# Shaping a minibinder against a DUF6875 protein

The target was a DUF6875 domain-containing protein from Bacteroidota. Its binding site combined helices rich in aromatic residues with loops bearing arginines.

Target sequence: MTLAKNATAGISLFDIGDIMFNNIPTVYAPYGKQLEGFSGWVNNFLIKPNPGLGRTGAVCPYIQYSKEQKFFKVGIYTELNPSQEHIIGLMREMKELFNEMHPTNNKDKRFKAITVLFPNLQGEEIRHIIDEVQLKLKPEFVDLGLMIGQFHENCAQPGLRNVHFRPLQAPVPLLAIRFMVETDWLFLAGDPVLEKAYYKNFGSINFGKKKEALD

Starting binder, 70 residues: MTEQQKKDVKKALKLLKQIRKALKSGNRDKLRKLMLELDDIKTRAAEGNLKKFRKAERKHPELHYIFRLN

The predicted pose of the binder on its target:
């Protein structure tokens, strides 16, 4: 079992693989059922192909690798009735931890992810905390070459190739942090601010060049 | 690497050059098409053994995007 080395805002991060072995921080014991549901969704939906995708392959192709390498960390926000401002601050702290946590070499760091689960959100809190916080934080994350993702049972975000496919409908509300990749332009197109931030991060990267260090 | 993996490496290198041109020219329709083609390649690569692409990435550093296509 690998526990987070730093607690941020009272959140202990652990490896997603530890859910299967019930090897999670003791403070999260009341959330075992929600964690099993989340892990099941990852294993039975995200890493599997789906006819609704409009392409072959897994819904999220690199999650299995990230899990195997122990680069996929999970935390749980356990308090009730959070304000947006509090969760925005929390996710900014998680962003700093994300940048600092191992691995830090350029090749491996691209597979890092933090997911913060919010099992106690109900009703309109889910939209208010998950969807609106993600929307407010997205520009600053993209400006830094990061992505922040929103997931919950009713997430409306359509698939890239099928507007009726809902790849972000997770069984537990969550916010996720990962590095931006070049194909994320597909999620940023149409917003001039986000496109400018994308170009800042990828326009100076050596598309087609052979020699730039990956670190 | 399999023959398909070798083809995907070569296509990915070509796509990255085309994407850079499309970004600079602002050709959004072409950019969308190229990004979806690259997304197809990354998906196929992830179905294989990702370690096979580490050697190609070392030889062609611009290929680190194969590992980042998510």
């Amino acid at each position: 079992m690998t526990l987070a080395k730093n607690a941020t805002a009272g959140i202990s991060l652990f490896d997603i693989g530890d859910i299967m072995f019930n090897n999670i921080p003791t403070v999260y014991a009341p959330y075992g059922k929600q964690l099993e549901g989340f892990s099941g969704w990852v294993n039975n939906f995200l890493i599997k192909p789906n006819p609704g995708l409009g392409r072959t392959g897994a819904v999220c192709p690199y999650i299995q690798y990230s899990k195997e390498q122990k680069f996929f960390k999970v935390g749980i926000y356990t308090e009730l009735n959070p304000s947006q401002e509090h969760i925005i601050g929390l996710m900014r702290e998680m962003k700093e931890l994300f940048n600092e946590m191992h691995p830090t070499n350029n090749k491996d760091k691209r597979f890092k992810a933090i997911t913060v689960l919010f099992p106690n959100l109900q009703g309109e809190e889910i939209r208010h905390i998950i969807d609106e916080v993600q929307l407010k934080l997205k520009p600053e994350f993209v400006d830094l070459g990061l992505m922040i993702g929103q997931f919950h049972e009713n997430c409306a975000q359509p698939g890239l190739r099928n507007v009726h496919f809902r790849p972000l409908q997770a069984p537990v509300p969550l916010l996720a942090i990962r590095f931006m990749v070049e194909t994320d332009w597909l999620f940023l197109a149409g917003d001039p601010v986000l496109e400018k931030a994308y170009y800042k991060n990828f326009g100076s990267i050596n598309f087609g060049k052979k020699k730039e260090a990956l670190d | 690497m399999t023959e398909q993996q070798k083809k995907d490496v070569k296509k990915a290198l070509k796509l990255l050059k085309q994407i850079r041109k499309a970004l600079k020219s602002g050709n959004r329709d072409k950019l969308r098409k190229l990004m979806l083609e690259l997304d197809d390649i990354k998906t196929r690569a992830a179905e294989g053994n990702l370690k096979k692409f580490r050697k190609a990435e070392r030889k062609h550093p611009e290929l680190h995007y194969i590992f980042r296509l998510n």

Initially, the binder's helix 2 ran from target Trp185 past Arg161 and Arg55 to Tyr62, while helix 1 rested against target Phe207. At each step a script altered the working design, and only improvements were carried forward. All structures and outcomes here were computed, not measured.

## Step 1: R20F

Against the working design, R20F won on predicted affinity and was kept. In helix 1, binder Arg20 had leaned on target Phe207 and hydrogen-bonded to its backbone. Phenylalanine instead met target Ser204, Ile205 and Leu214, suggesting that this largely nonpolar patch suited a ring. Binder Glu57 also gained a salt bridge with target Arg110.

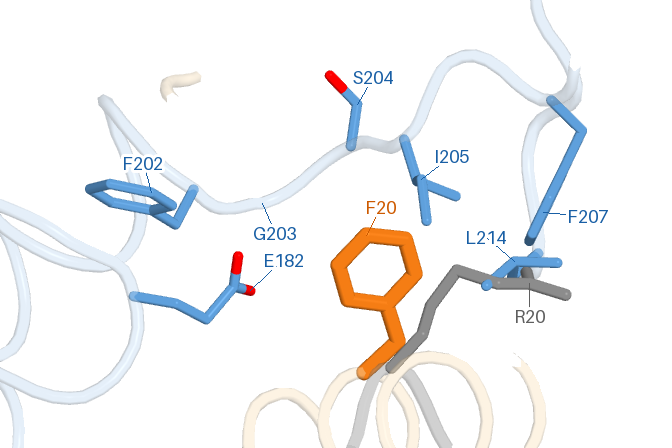
R20F, with the old side chain gray, the new one orange, and target residues including Ile205, Phe207 and Leu214 blue. Throughout, dashed lines are the polar contacts of just the one model drawn; the text goes by what most predictions agree on, which may be fewer bonds.

## Step 2: K28R reversed with L36F, R28K/L36F

R28K/L36F, in helix 2, seemed to help predicted binding, and both changes stayed. Binder Lys28 preserved the salt bridge to target Glu195. Binder Phe36 lost a backbone hydrogen bond to target Arg161 but covered Leu160 as well as Arg161 and Leu186. Broader packing may explain the gain, though neither change was isolated.

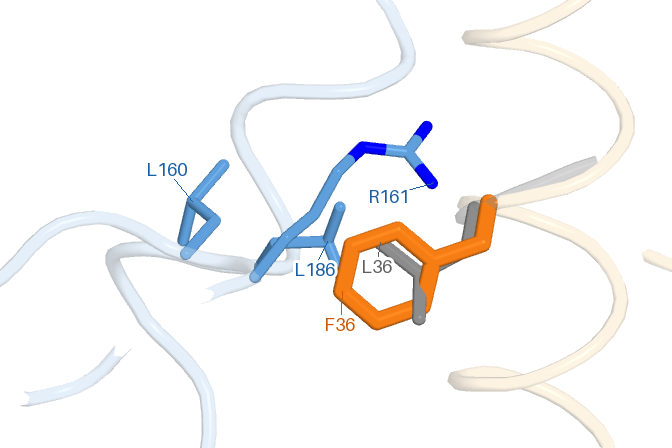
L36F beside target Leu160, Arg161 and Leu186.

## Step 3: R68G

Next to the working design, the R68G variant was predicted to bind worse. Arg68, in the binder's terminal loop, had formed a salt bridge with target Glu182, whereas glycine only grazed target Lys107, Arg110 and Phe111. In this background, the lost charge pair apparently went uncompensated.

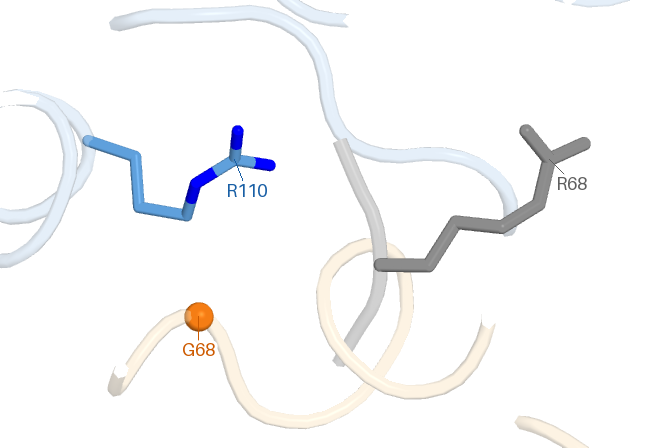
R68G near target Arg110, with the old binder laid onto the new pose.

## Step 4: K28R/A46G/R58E

K28R/A46G/R58E lost to the working design on modelled affinity. In helix 2, binder Arg28 still paired with target Glu195 but left Trp185, and binder Gly46 gave up most of alanine's contact with target Pro61. Position 58, in helix 3, scarcely engaged the target either way. Thinner packing is a plausible cause, but the blame cannot be divided.

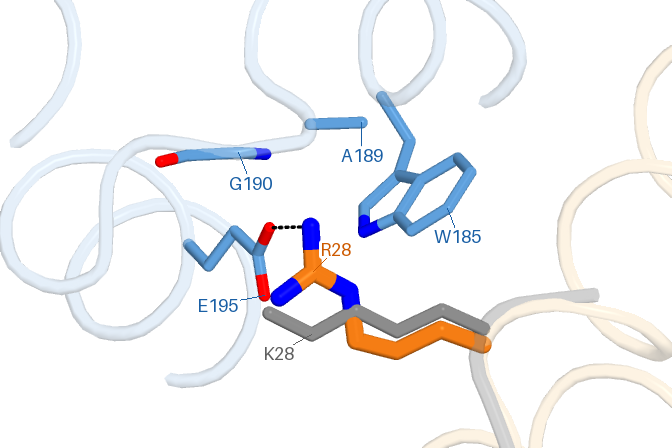
K28R with target Trp185 and Glu195.

## Step 5: K42E/Y65F

K42E/Y65F appeared to hurt computed binding. In helix 2, binder Lys42 had rested on target Thr183; glutamate hydrogen-bonded to target Tyr62 but brought its negative charge near Glu182. In helix 4, replacing binder Tyr65 removed a hydrogen bond to the backbone of target Gly208. Either effect could have contributed.

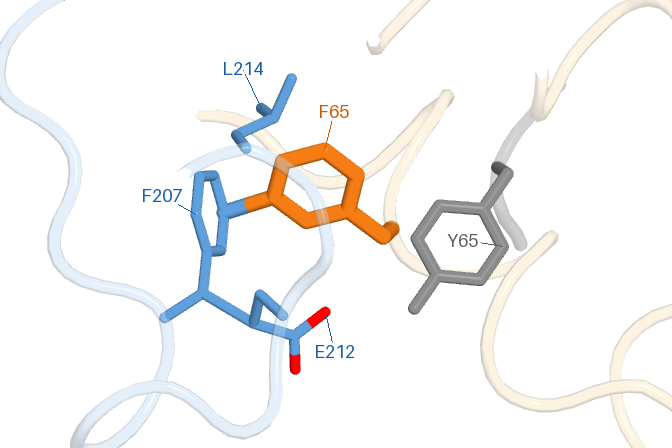
Y65F with target Phe207, Glu212 and Leu214, the old binder overlaid on the new pose.

## Step 6: D40E

The D40E variant was expected to bind far worse than the working design. Binder Asp40, in helix 2, had made a salt bridge with target Arg161, which glutamate hardly contacted. Since the charge was unchanged, the extra methylene probably spoiled the geometry of the pair.

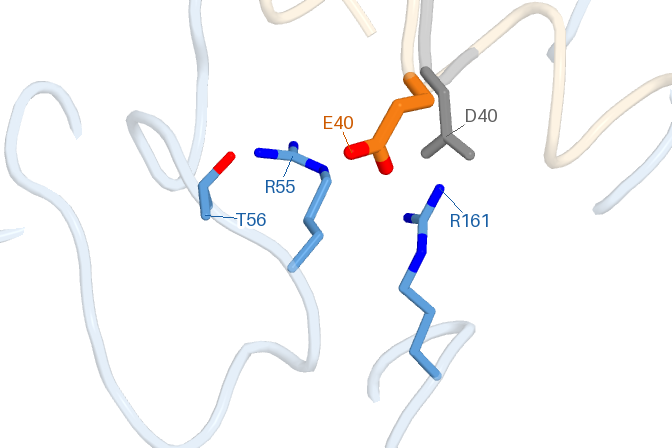
D40E near target Arg55, Thr56 and Arg161.

## Step 7: H64R/F67L

H64R/F67L roughly tied with the working design on predicted affinity and was not adopted. In helix 4, binder Arg64 lost histidine's contact with target Lys107. In the terminal loop, binder Leu67 retained both the packing against target Tyr62 and the backbone hydrogen bond to Arg110, so those contacts apparently needed no ring.

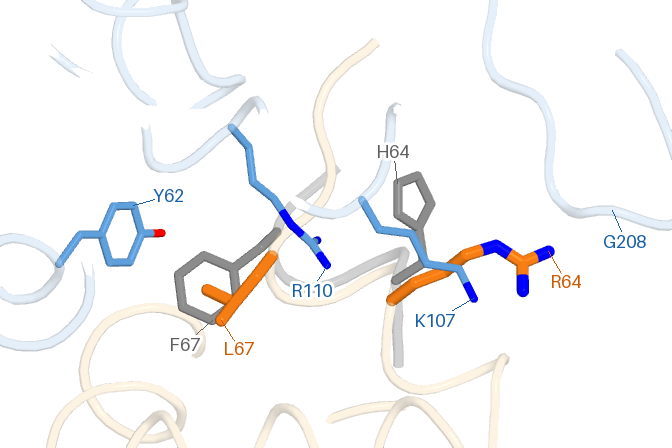
F67L and H64R among target Tyr62, Lys107, Arg110 and Gly208.

## Step 8: T43V/Y65F/R68G

T43V/Y65F/R68G seemed to help modelled binding, and all three entered the working design. In helix 2, binder Val43 lay against target Arg55, as threonine had. Binder Phe65 traded tyrosine's bond to target Gly208 for packing against Arg110, Phe202 and Ile205, plus a main-chain hydrogen bond with Glu182. Binder Gly68 again gave up the salt bridge, while neighbouring Phe67 gained contact with target Phe111.

Both Y65F and R68G had appeared in losing variants. Perhaps glycine's flexibility let the phenylalanine settle into a nonpolar patch, but no change can be credited alone.

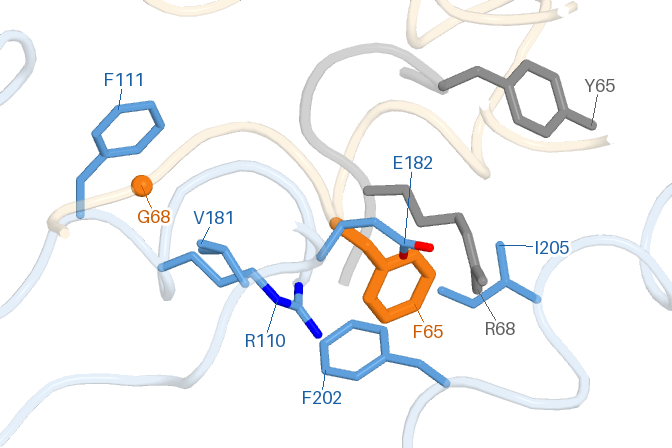
Y65F and R68G with target Arg110, Glu182, Phe202 and Ile205, the old binder overlaid on the new pose.

## Step 9: D39Y/L69F

Compared with the new working design, D39Y/L69F was predicted to bind worse. In helix 2, binder Tyr39 offered a hydrogen bond to target Arg55 in place of salt bridges to Arg55 and Arg161. Leu69, in the binder's terminal loop, had nestled among target Tyr62, Ile63, Ser66, Phe111 and Ala113. The pose shifted, and phenylalanine, possibly too bulky for that pocket, lay by target Glu182, Ile205 and Lys210.

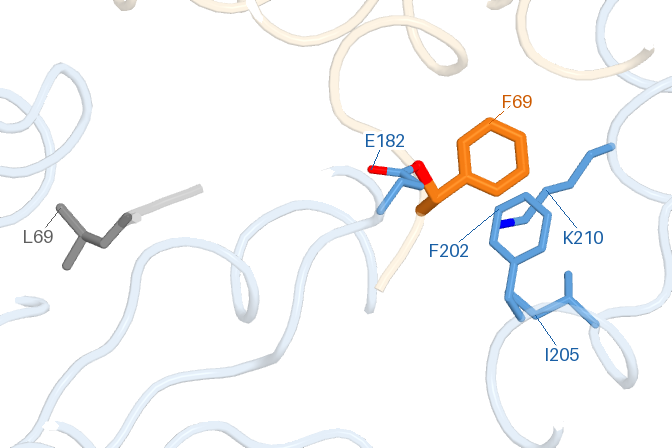
L69F with target Glu182, Ile205 and Lys210, the old binder overlaid on the new pose.

## Step 10: K42E

K42E lost heavily to the working design on computed affinity. Like lysine, binder Glu42 hydrogen-bonded to target Tyr62 and Thr183, but it sat close to Glu182 and the pose moved. With the change now isolated, repulsion between the carboxylates became a likely contributor.

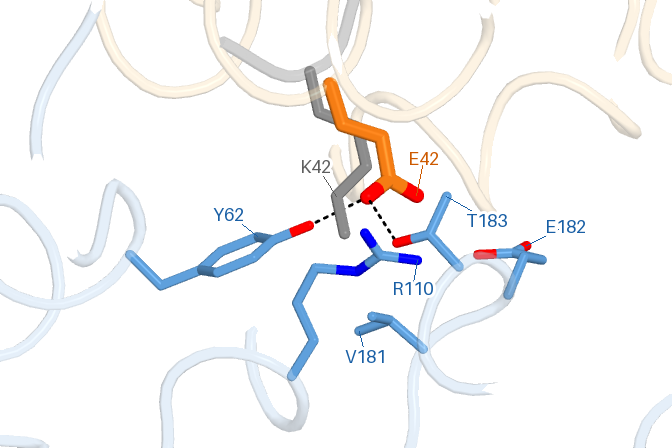
K42E beside target Tyr62, Glu182 and Thr183.

## Step 11: D39Y/A46I/I66L

D39Y/A46I/I66L seemed to weaken predicted binding. Binder Tyr39 exchanged aspartate's salt bridges for contact with target Thr183, and binder Ile46 kept target Tyr62 but lost Pro61. Position 66, in helix 4, stayed peripheral. The missing charge pairs were a reasonable suspect, though not the only one.

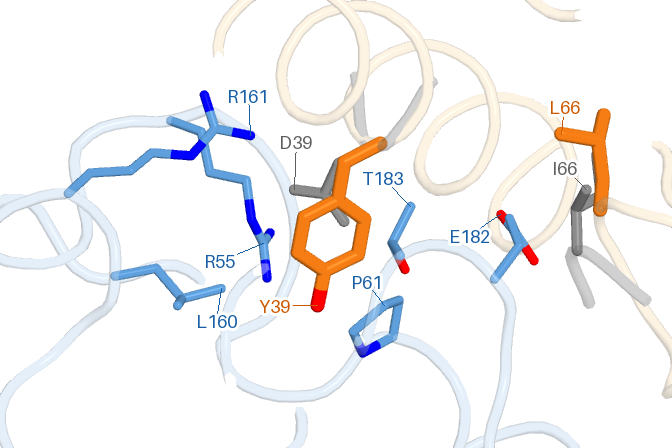
D39Y and I66L with target Arg55, Arg161, Glu182 and Thr183.

## Step 12: D39Y/L69T

The D39Y/L69T variant was modelled as binding worse than the working design. Binder Tyr39 again lacked the salt bridges, this time touching target Leu160. Binder Thr69 kept leucine's backbone hydrogen bonds and added bonds to target Ser66 and the Phe111 backbone, but lost the nonpolar packing. The new polar contacts apparently could not offset the combined losses.

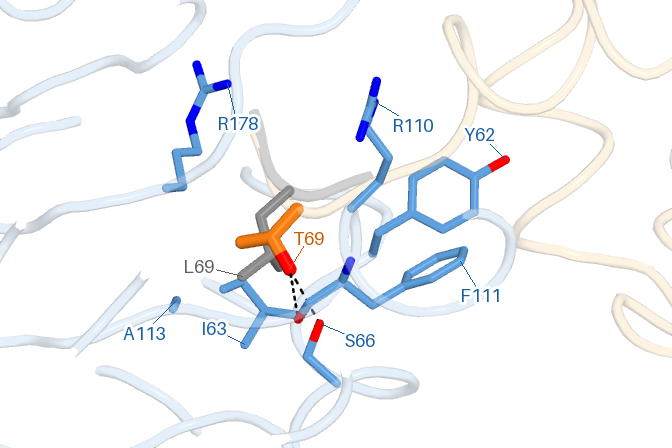
L69T among target Tyr62, Ser66, Phe111 and Arg178.

## Step 13: D40S

Against the working design, D40S lost by a wide margin on predicted affinity. Binder Ser40 scarcely reached target Arg161, and the pose shifted. A longer acid and a small neutral residue had now both lost this salt bridge, implying that aspartate's length and charge each mattered.

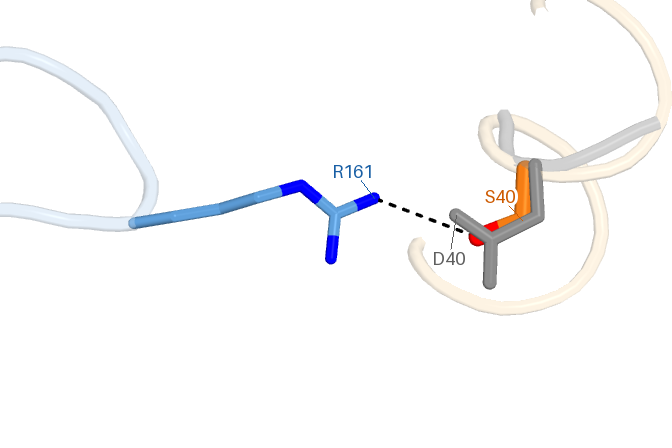
D40S and target Arg161.

## Step 14: A46I

A46I appeared to hurt modelled binding. Isoleucine touched target Pro61 and Tyr62 just as alanine had, but the pose changed and binder Leu16, Phe20 and Leu23 lost contacts. The branched side chain may have levered helix 2 away from a close fit.

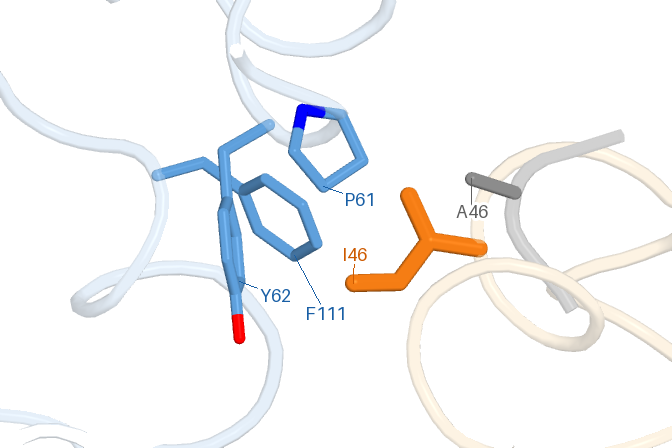
A46I with target Pro61, Tyr62 and Phe111.

## Step 15: V43T/H64K

Next to the working design, V43T/H64K was predicted to bind far worse. Binder residue 43 moved from target Arg55 to Pro61, and binder Lys64 lost histidine's contacts with target Asn106 and Lys107. Binder Arg54 also let go of target Lys107 and Phe111. Loosening that edge may have been costly, but the two changes were not separated.

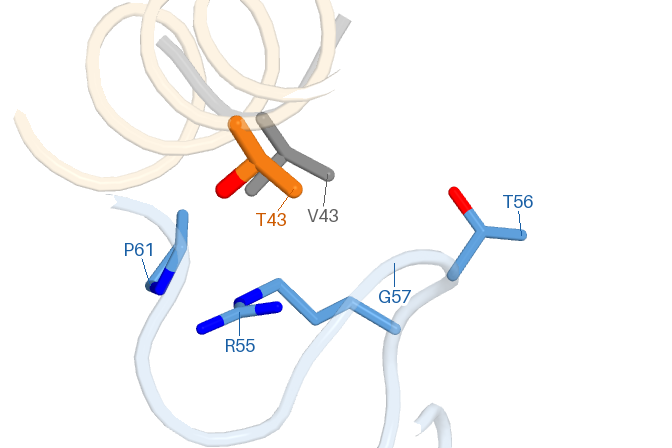
V43T near target Arg55, Gly57 and Pro61.

## Step 16: A46I/K52E/H64R

A46I/K52E/H64R fell behind the working design on computed affinity. Binder Ile46 kept alanine's partners, again in a shifted pose, and binder Arg64 left target Asn106 and Lys107. Position 52, in helix 3, made no lasting contact before or after. A46I had lost alone and may have been enough here.

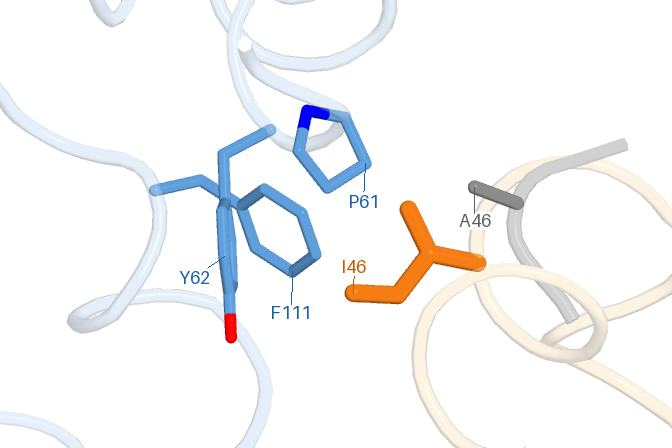
A46I beside target Pro61, Tyr62 and Phe111.

## Step 17: K42I/F65Y

K42I/F65Y seemed to damage predicted binding severely. Binder Ile42 still touched target Tyr62 but lost the hydrogen bonds to it and Thr183. Binder Tyr65 retained target Ile205 while losing Phe202 and the main-chain bond with Glu182. Both positions plausibly shared in the decline.

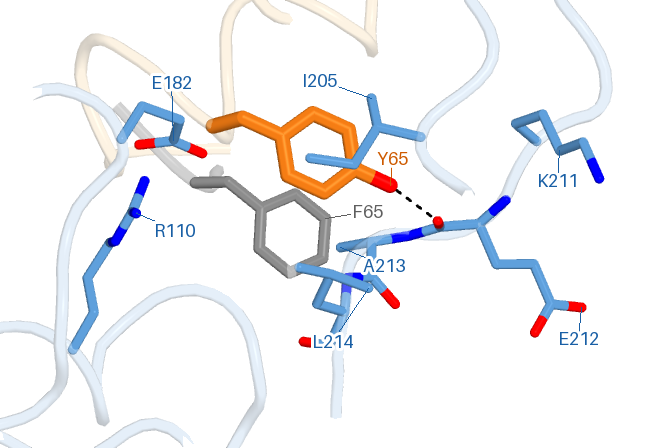
F65Y with target Arg110, Glu182 and Ile205.

## Step 18: L31Y

The L31Y variant was expected to bind far worse than the working design. In helix 2, tyrosine met target Trp185 as leucine had, but the pose shifted and binder Lys28 lost its own contact with that tryptophan. The larger ring probably did not fit the available space.

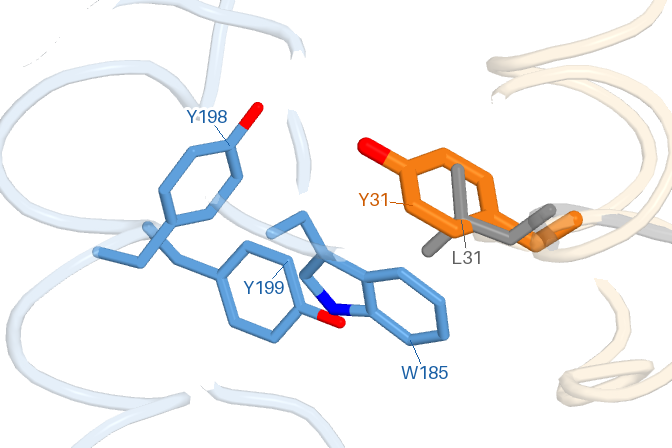
L31Y among target Trp185, Tyr198 and Tyr199.

## What this target wants from a binder

The best design emerged from step 8. It carried R20F/R28K/L36F/T43V/Y65F/R68G and was predicted to bind far better than the start, with a confidently modelled interface.

Final sequence: MTEQQKKDVKKALKLLKQIFKALKSGNKDKLRKLMFELDDIKVRAAEGNLKKFRKAERKHPELHFIFGLN

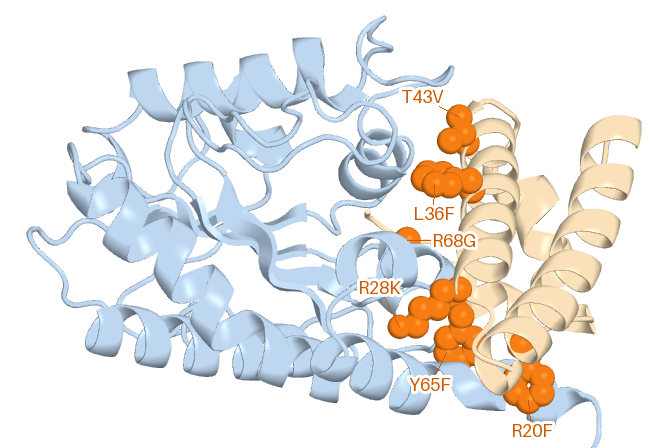
The final complex, with the target pale blue, the binder pale orange and side chains that differ from the start as orange spheres.

The predictions favor a helix 2 with precisely placed charges. Binder Asp40, paired with target Arg161, had the clearest support. Binder Asp39 bridged to target Arg55 and Arg161, although it was never replaced alone. Position 42, near target Glu182, did best as lysine, and binder Lys28 paired with target Glu195.

Around those charges, they favor nonpolar side chains sized to their sites: binder Leu31 against target Trp185, a small Ala46 against target Pro61 and Tyr62, and phenylalanines at binder positions 20 and 36. Binder Met35 and Arg54 made broad contacts but were never varied. At the binder's C-terminal end, His64, Phe65, Gly68 and the pocket-filling Leu69 were favored as a set, with glycine unfavorable when introduced alone.

The predictions argue against lengthening or neutralizing binder Asp40, placing an acid at position 42, or adding bulk at 31 or 46. Less certainly, they also disfavor giving up binder Asp39 or Leu69.